# Designing a minibinder against a pterin-4-alpha-carbinolamine dehydratase

The target is a putative pterin-4-alpha-carbinolamine dehydratase from bacteria.

Target sequence: MTERKKLESRDIDQRLGGVRGWTVANGKLHKEFQFEDFVQAFGFMSSVALIAESMNHHPEWSNVYNKVKVDLNTHSAGGISELDFEFARKVDALERPRS

The starting design is a helical minibinder of 82 residues: SEEKYRRAVEEFMKEFNKFLKEHKDEITAEILERLIRLMRKEIEENPEVSEEVLEDPKKREKAMKLITKIFRRVVRRLFKEQ

The two are predicted to dock like this:
């Protein structure tokens, strides 16, 4: 079902409408998340890690106290694939609203 | 100072990824919930790593290094039967 083939730009543009707040940056699917405090950001990162293990697909990511930056691509495809969008949808489902 | 803070954050991320790799077969939702609770407790009990300190550009490097030390201690406690 989820293919590991490189998507062309028009296919990427179409799929961006199915995810919330993700963009293309440096050839990767990119989103920045902001949380109330470091512990909430840490909890989010822990949950993303479970998604990565379940999919055997791992993001490039970084954290600056309450912010997390996530970049997705599929190395074996040489770019962004449908697998990255599946990952992004699962990550979007984790995002908690700020109280 | 900003470069040093970024290196401290990178060190934390390395420790976090190492934890995930080394314990991948032991990590459950329950274990992560306990990890998060212990991290919050340790941070709340330590004024040197408070959220106010982490927002301060002059103090956040040391605070992030302390968070990494706290993280190592919490992981050790979580997976060692003592």
């Amino acid at each position: 079902m989820t293919e590991r083939k490189k998507l062309e730009s028009r296919d990427i543009d179409q799929r961006l409408g199915g995810v919330r707040g993700w963009t293309v940056a440096n050839g990767k699917l990119h989103k920045e998340f902001q949380f109330e405090d470091f512990v909430q950001a840490f909890g989010f990162m822990s949950s993303v890690a479970l998604i990565a293990e379940s999919m055997n697909h791992h993001p490039e990511w970084s954290n600056v106290y309450n912010k997390v930056k996530v970049d997705l691509n599929t190395h074996s495809a040489g770019g962004i694939s449908e697998l990255d969008f599946e990952f992004a949808r699962k990550v979007d489902a984790l995002e908690r609203p700020r109280s | 100072s900003e470069e040093k803070y970024r290196r401290a954050v990178e060190e934390f991320m390395k420790e976090f990824n190492k934890f995930l790799k080394e314990h991948k077969d032991e990590i459950t939702a329950e274990i992560l919930e306990r990890l998060i609770r212990l991290m919050r407790k340790e941070i709340e009990e330590n004024p040197e790593v408070s959220e106010e300190v982490l927002e301060d550009p002059k103090k956040r490097e040391k605070a992030m290094k302390l968070i990494t030390k706290i993280f190592r201690r919490v992981v050790r406690r979580l997976f060692k039967e003592q």

The site on the target includes a helix running from F38 to E53, the strand W61 to V64, and loop residues E36, D37, N56 and Y65. Nothing here has been measured: all structures and binding effects are computed predictions. Each mutant is made from the best design so far, the current lead, and compared with it. Mutations are always in the binder.

## The binder's helices and first loop

Consider I27->L. Does it raise, lower, or preserve binding to the target?

Prediction: Preserves it. This swap in the loop after helix 1 moves a branch along a hydrophobic side chain. Neither the starting design nor the mutant is placed reliably on the target, so there are no contacts to compare. The start remains the current lead.

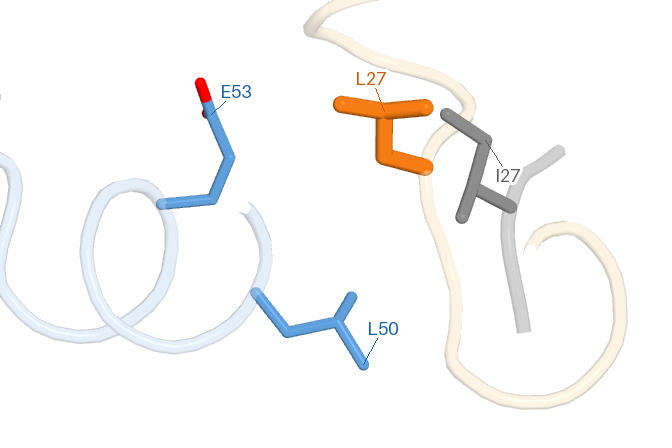
I27->L near target L50 and E53, with the old side chain in gray, the new one in orange and target residues in blue. These views use one predicted model apiece and draw its polar contacts as dashes; the discussion ignores those that don't recur across predictions.

Is Y5->F an upgrade?

Prediction: No, more of a sidegrade. The helix 1 ring loses its hydroxyl, and the binder's placement stays uncertain. The mutation is not kept.

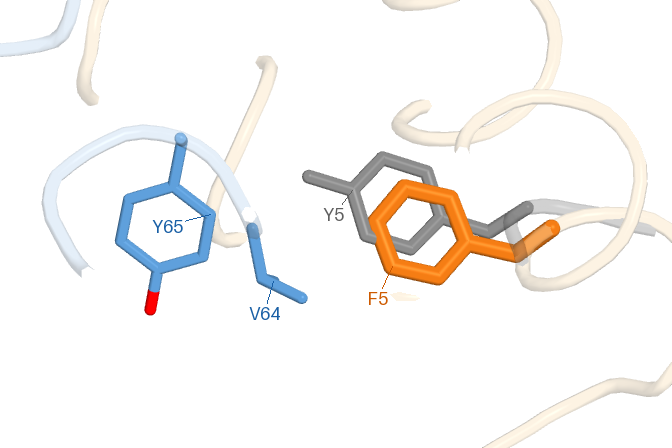
Y5->F with target V64 and Y65.

Does F12->N with F16->L improve binding to the target?

Prediction: No, it makes binding worse. Helix 1 gives up its aromatic rings here for a polar amide and a smaller hydrophobic group. Lost nonpolar surface may be the cost, but there is no trustworthy pose to confirm it.

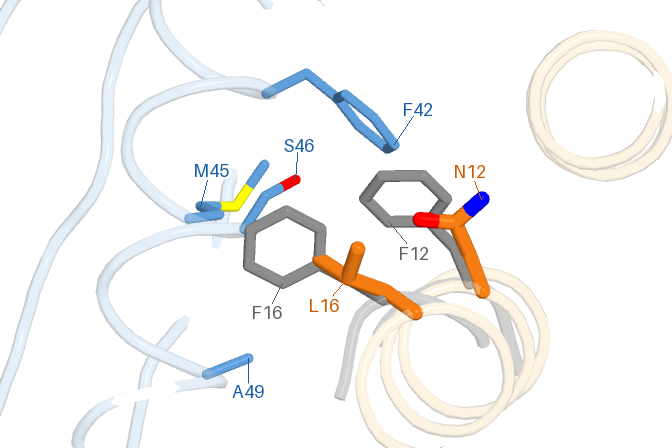
F12->N and F16->L with target F42, M45, S46 and A49, the old binder laid onto the new pose.

Answer with up, down, or flat: how does the mutant with V9->P, F12->E, L54->V and E55->M affect binding?

Prediction: Down. Helix 1 receives a proline, which tends to break helices, and a charge in place of a ring, while helix 3 changes too. The complex remains poorly defined, and no one mutation can be blamed.

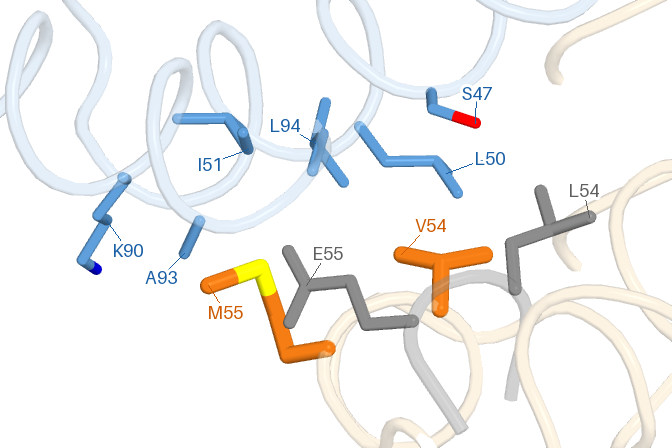
L54->V and E55->M with target S47, L50, I51 and K90, the old binder laid onto the new pose.

Consider I27->L with L38->S. Does the pair raise, lower, or preserve binding?

Prediction: Preserves it. Adding a small polar residue in helix 2 to the earlier loop swap still gives no settled pose. Neither mutation is kept.

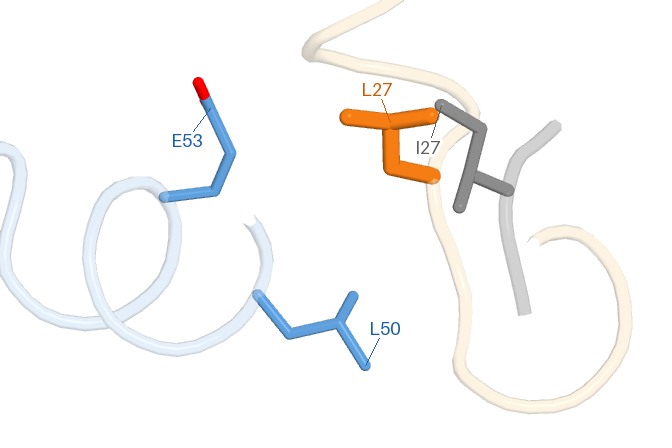
I27->L beside target L50 and E53.

Is M39->Y an upgrade?

Prediction: No, a downgrade. A flexible helix 2 side chain becomes a bulky, rigid ring. It may be harder to accommodate, though neither version docks clearly enough to tell.

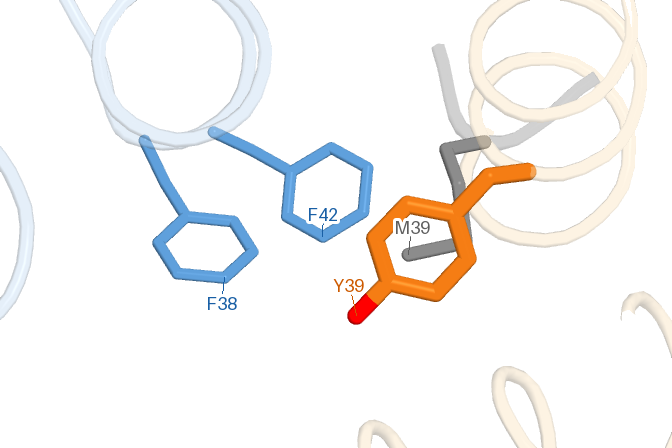
M39->Y with target F38 and F42.

## Helix 3 and the loop after helix 1

Does V9->S with E55->R improve binding to the target?

Prediction: Yes, greatly, and the binder now takes a defined position. S9 in helix 1 rests against target V64, while R55 in helix 3 lies against target Y65 and hydrogen-bonds to it. Arginine's flat, hydrogen-donating tip suits a tyrosine, and reversing the charge may help near the target's acidic E36 and D37. The credit cannot be divided, and both mutations pass into the new current lead.

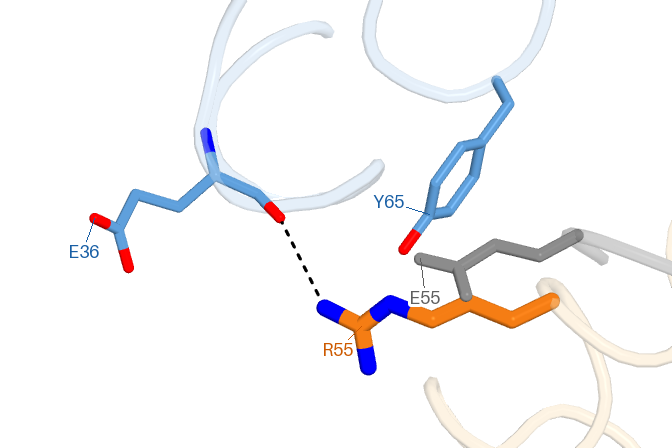
E55->R with target E36 and Y65.

Answer with up, down, or flat: how does I27->N affect binding?

Prediction: Down, sharply. I27 only grazes target E53, and asparagine makes no lasting contact. Binder M64 gains packing on target F38, but K24 loses its hydrogen bond to target N56, L32 leaves target S46, and E51 loses its bond to the F38 backbone. Such scattered losses suggest that a hydrophobic residue at 27 helps hold the binder's shape.

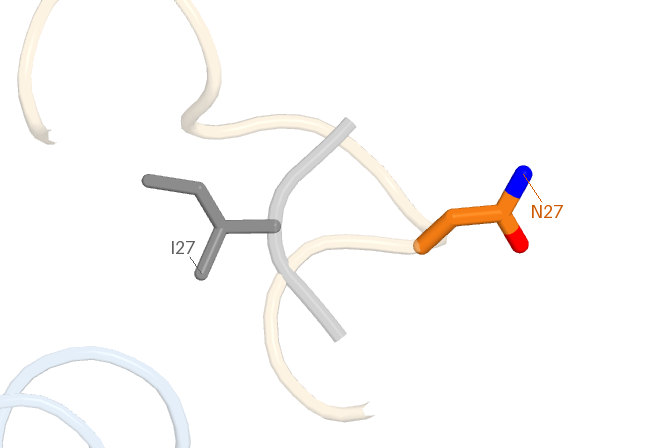
I27->N, the old binder laid onto the new pose, with no target residue close enough to draw.

Consider F12->E, K24->L, L35->F and F71->Y together. Do they raise, lower, or preserve binding?

Prediction: They lower it greatly, and the defined pose disappears. In the current lead, F12 packs against target F38 and F42, L35 and F71 also meet F42, and K24 hydrogen-bonds to target N56. A carboxylate suits that aromatic patch poorly, and leucine's side chain cannot hydrogen-bond. Either could matter, as could the new rings.

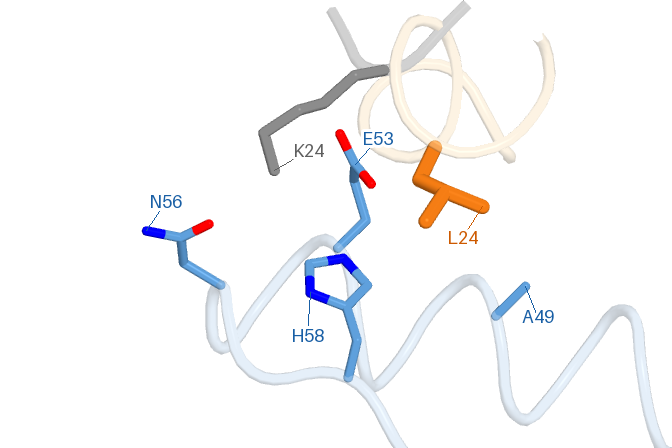
K24->L with target A49, E53, N56 and H58, the mutant laid onto the earlier design's pose.

Is L54->R an upgrade?

Prediction: No, a large downgrade. L54 in helix 3 packs against target Y65, whereas arginine only brushes D37, F38 and Y65. Binder Y5 and R60 pick up contact with Y65, but the bond from K24 to target N56 goes, as does E51's packing on D37. Unlike its neighbour 55, this position seems to need compact hydrophobic packing.

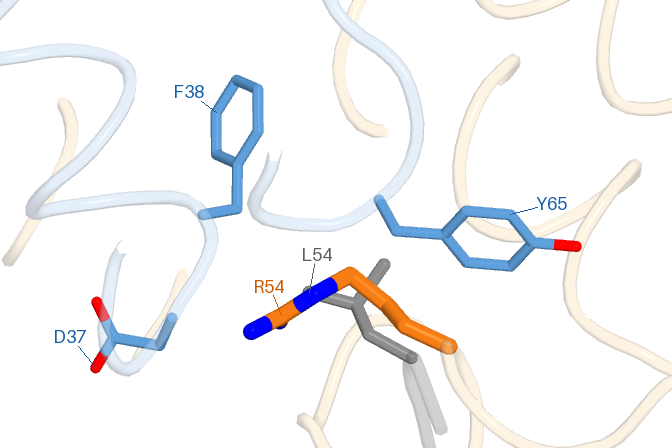
L54->R with target D37, F38 and Y65.

## Helix 2 and the surrounding helices

Does L35->V improve binding to the target?

Prediction: No, it makes binding much worse. Both side chains reach target F42 from helix 2. Elsewhere, M64 gains target F38, K24 loses target N56, and D25 moves away from target E53. The local contact does not explain the drop. One possibility is that valine, branched next to the backbone, sits badly in this helix.

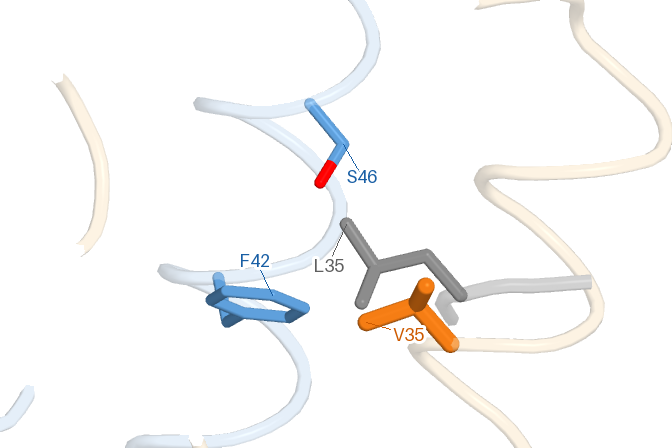
L35->V with target F42 and S46.

Answer with up, down, or flat: how does E51->D affect binding?

Prediction: Up. In helix 3, E51 presses against the like-charged target D37 and hydrogen-bonds to the F38 backbone and Y65. The shorter aspartate gives up the backbone bond and the packing on D37, although the charges remain close. It keeps the Y65 bond and now packs on that ring too, which plausibly accounts for the gain. This mutant becomes the current lead.

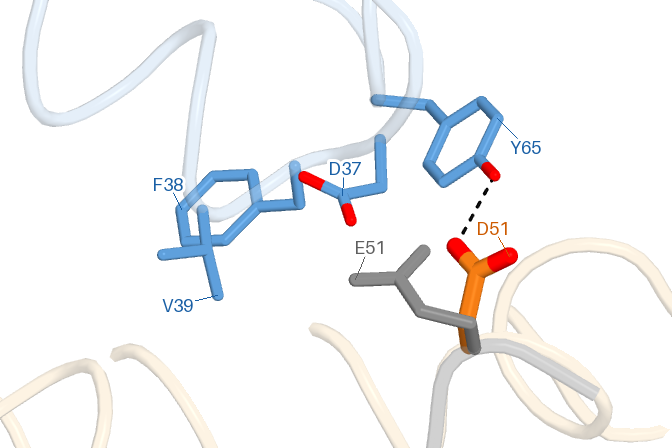
E51->D with target D37, F38, V39 and Y65.

Consider A29->V. Does it raise, lower, or preserve binding?

Prediction: Lowers it. A29, early in helix 2, scarcely reaches target L50, and valine packs against it. The added contact does not explain the loss, which may reflect valine's weaker preference for helices.

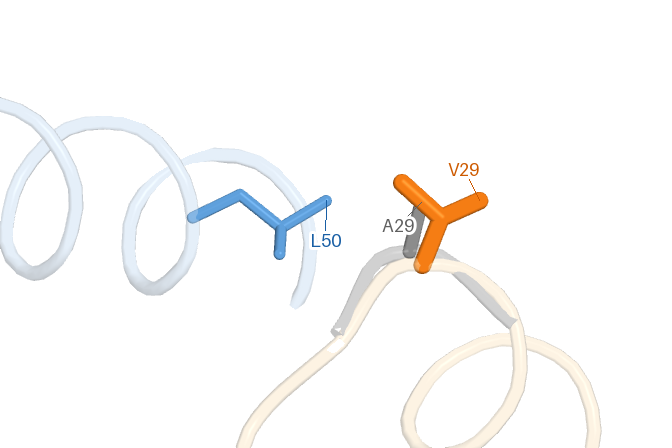
A29->V with target L50.

Is T28->V with F71->K an upgrade?

Prediction: No, a large downgrade. Loop position 28 just skims target L50 either way. In helix 4, lysine still reaches target F42, but the binder shifts. F12 loses target F38, and M13 loses target M45 and S62. New contacts, from M39 to F38, R60 to V64 and a salt bridge from R40 to D37, do not compensate. A charge beside F42 is the likelier cause, though it is not tested alone.

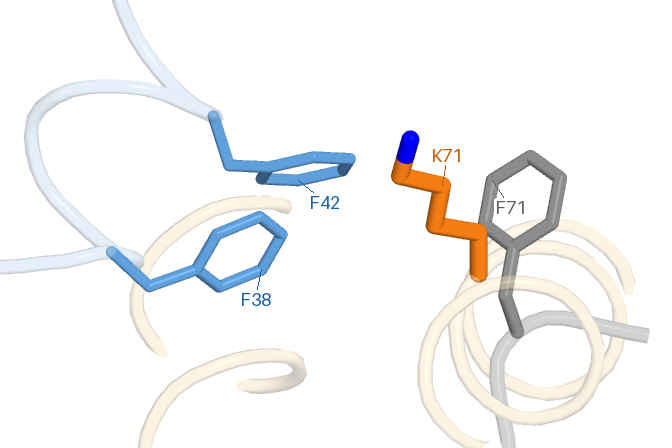
F71->K with target F38 and F42.

Does A29->G with L35->F improve binding to the target?

Prediction: No, it makes binding much worse. Glycine, like alanine, hardly meets target L50. Phenylalanine, though larger than leucine, makes only glancing contact with target F42, and binder D51 stops packing on Y65. The ring may fit badly, glycine may loosen helix 2, or both.

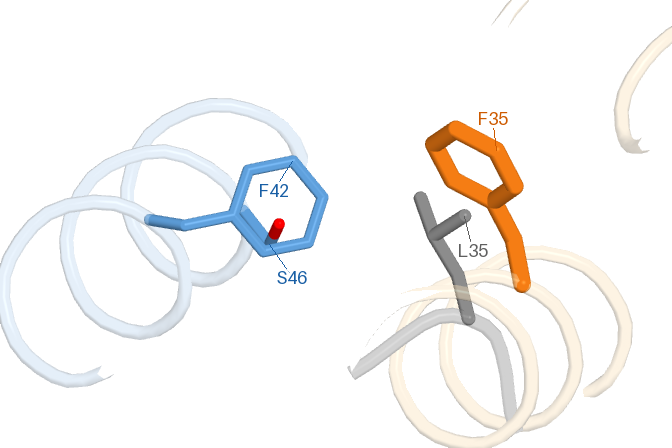
L35->F with target F42 and S46.

## The rim and centre of the interface

Answer with up, down, or flat: how does the mutant with Y5->F, I27->L, L32->M and I36->V affect binding?

Prediction: Up. F5 adds target Y65 to its contact with V64. L27 settles against target E53, and nearby D25 gains a backbone hydrogen bond to that residue. In helix 2, M32 keeps target S46 and L50, while the smaller V36 keeps F42 and G43 but releases S46. These conservative swaps seem to refine the fit, and all four enter the current lead. Y5->F and I27->L were each neutral before the binder had a defined pose, which leaves their share here unknown.

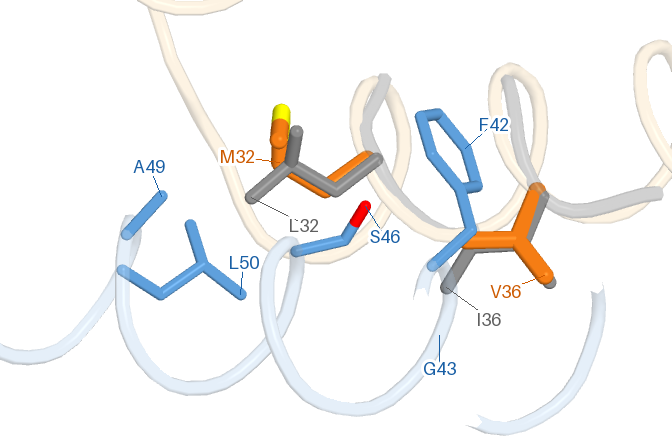
L32->M and I36->V with target F42, G43, S46, A49 and L50.

Consider K24->D, D25->Y, V36->T and R55->H together. Do they raise, lower, or preserve binding?

Prediction: They lower it greatly, leaving no reliable pose. The mutations alter the residues that hydrogen-bond to target N56, E53 and Y65, and put a hydroxyl where V36 meets target F42 and G43. Aspartate reverses the charge of K24, and histidine lacks arginine's reach. Any of these could contribute.

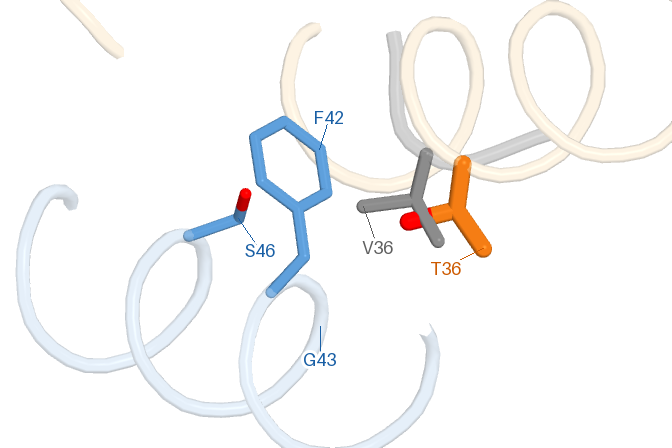
V36->T with target F42, G43 and S46, the mutant laid onto the earlier design's pose.

Is M64->I an upgrade?

Prediction: No, more of a sidegrade. M64 in helix 4 packs against target F38, while the shorter isoleucine has no consistent contact. Binder F5 also loses Y65. Both contacts appear dispensable, and the current lead keeps M64.

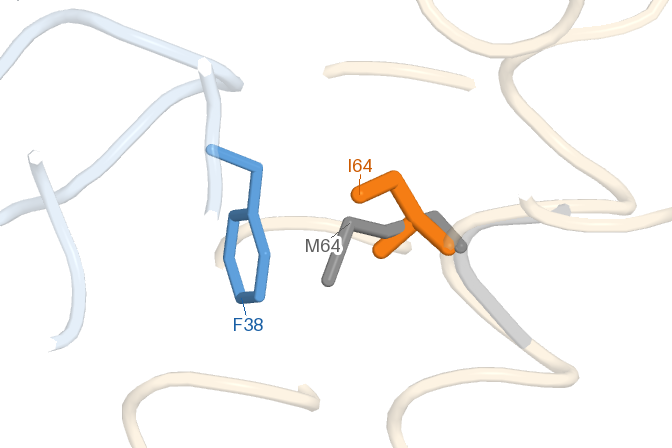
M64->I with target F38.

Does L35->A improve binding to the target?

Prediction: No, it's roughly neutral. Alanine still packs on target F42, although F5 loses Y65 and D25 loses both its backbone bond to E53 and the nearby like charge. Since alanine is tolerated and valine is not, side-chain shape or helix preference probably matters more here than bulk. The current lead keeps L35.

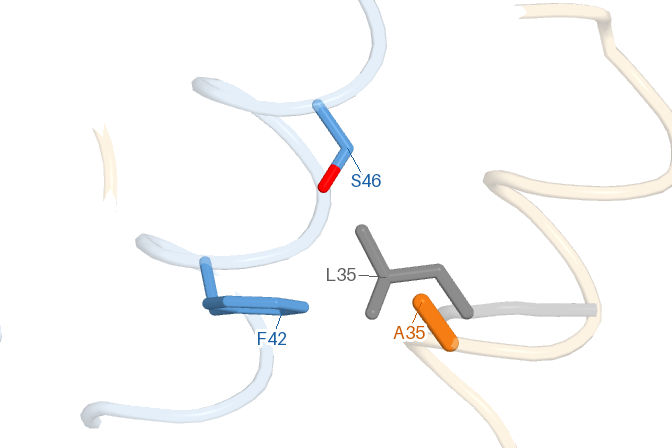
L35->A with target F42 and S46.

## The whole interface

The best design carries Y5->F, V9->S, I27->L, L32->M, I36->V, E51->D and E55->R. It is predicted to bind far better than the start, with a confidently modelled interface.

Final sequence: SEEKFRRASEEFMKEFNKFLKEHKDELTAEIMERLVRLMRKEIEENPEVSDEVLRDPKKREKAMKLITKIFRRVVRRLFKEQ

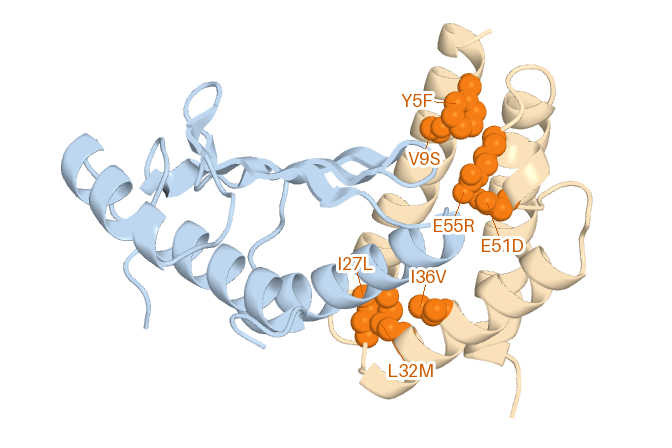
The final complex, with the target in pale blue, the binder in pale orange and side chains that differ from the start as orange spheres.

The predictions favor a hydrophobic centre around target F38 and F42. Binder F12 meets both rings. F16, L35, V36, M39 and F71 surround F42, while I43, M64 and I67 cover F38. Position 35 accepts leucine or alanine, and 64 accepts methionine or isoleucine. Helix 1 extends the interface through M13 and F16 on target M45 and W61, with N17 hydrogen-bonding to W61, though these contacts are not tested singly.

At one edge, the predictions favor enclosing target Y65 with a short acid at 51, leucine at 54 and arginine at 55, with F5 and the small S9 on neighbouring V64. At the other, they favor a hydrophobic residue at 27 beside target E53, alanine over valine at 29, and lysine at 24, whose bond to target N56 is lost in several of the weakest mutants.

The predictions disfavor asparagine at 27, arginine at 54 and valine at 35. Mutants with polar or charged residues at 12 or 71, or phenylalanine at 35, also fare poorly, although always alongside other mutations. An added contact, even a salt bridge, does not ensure better predicted binding, especially when established contacts are lost to make it.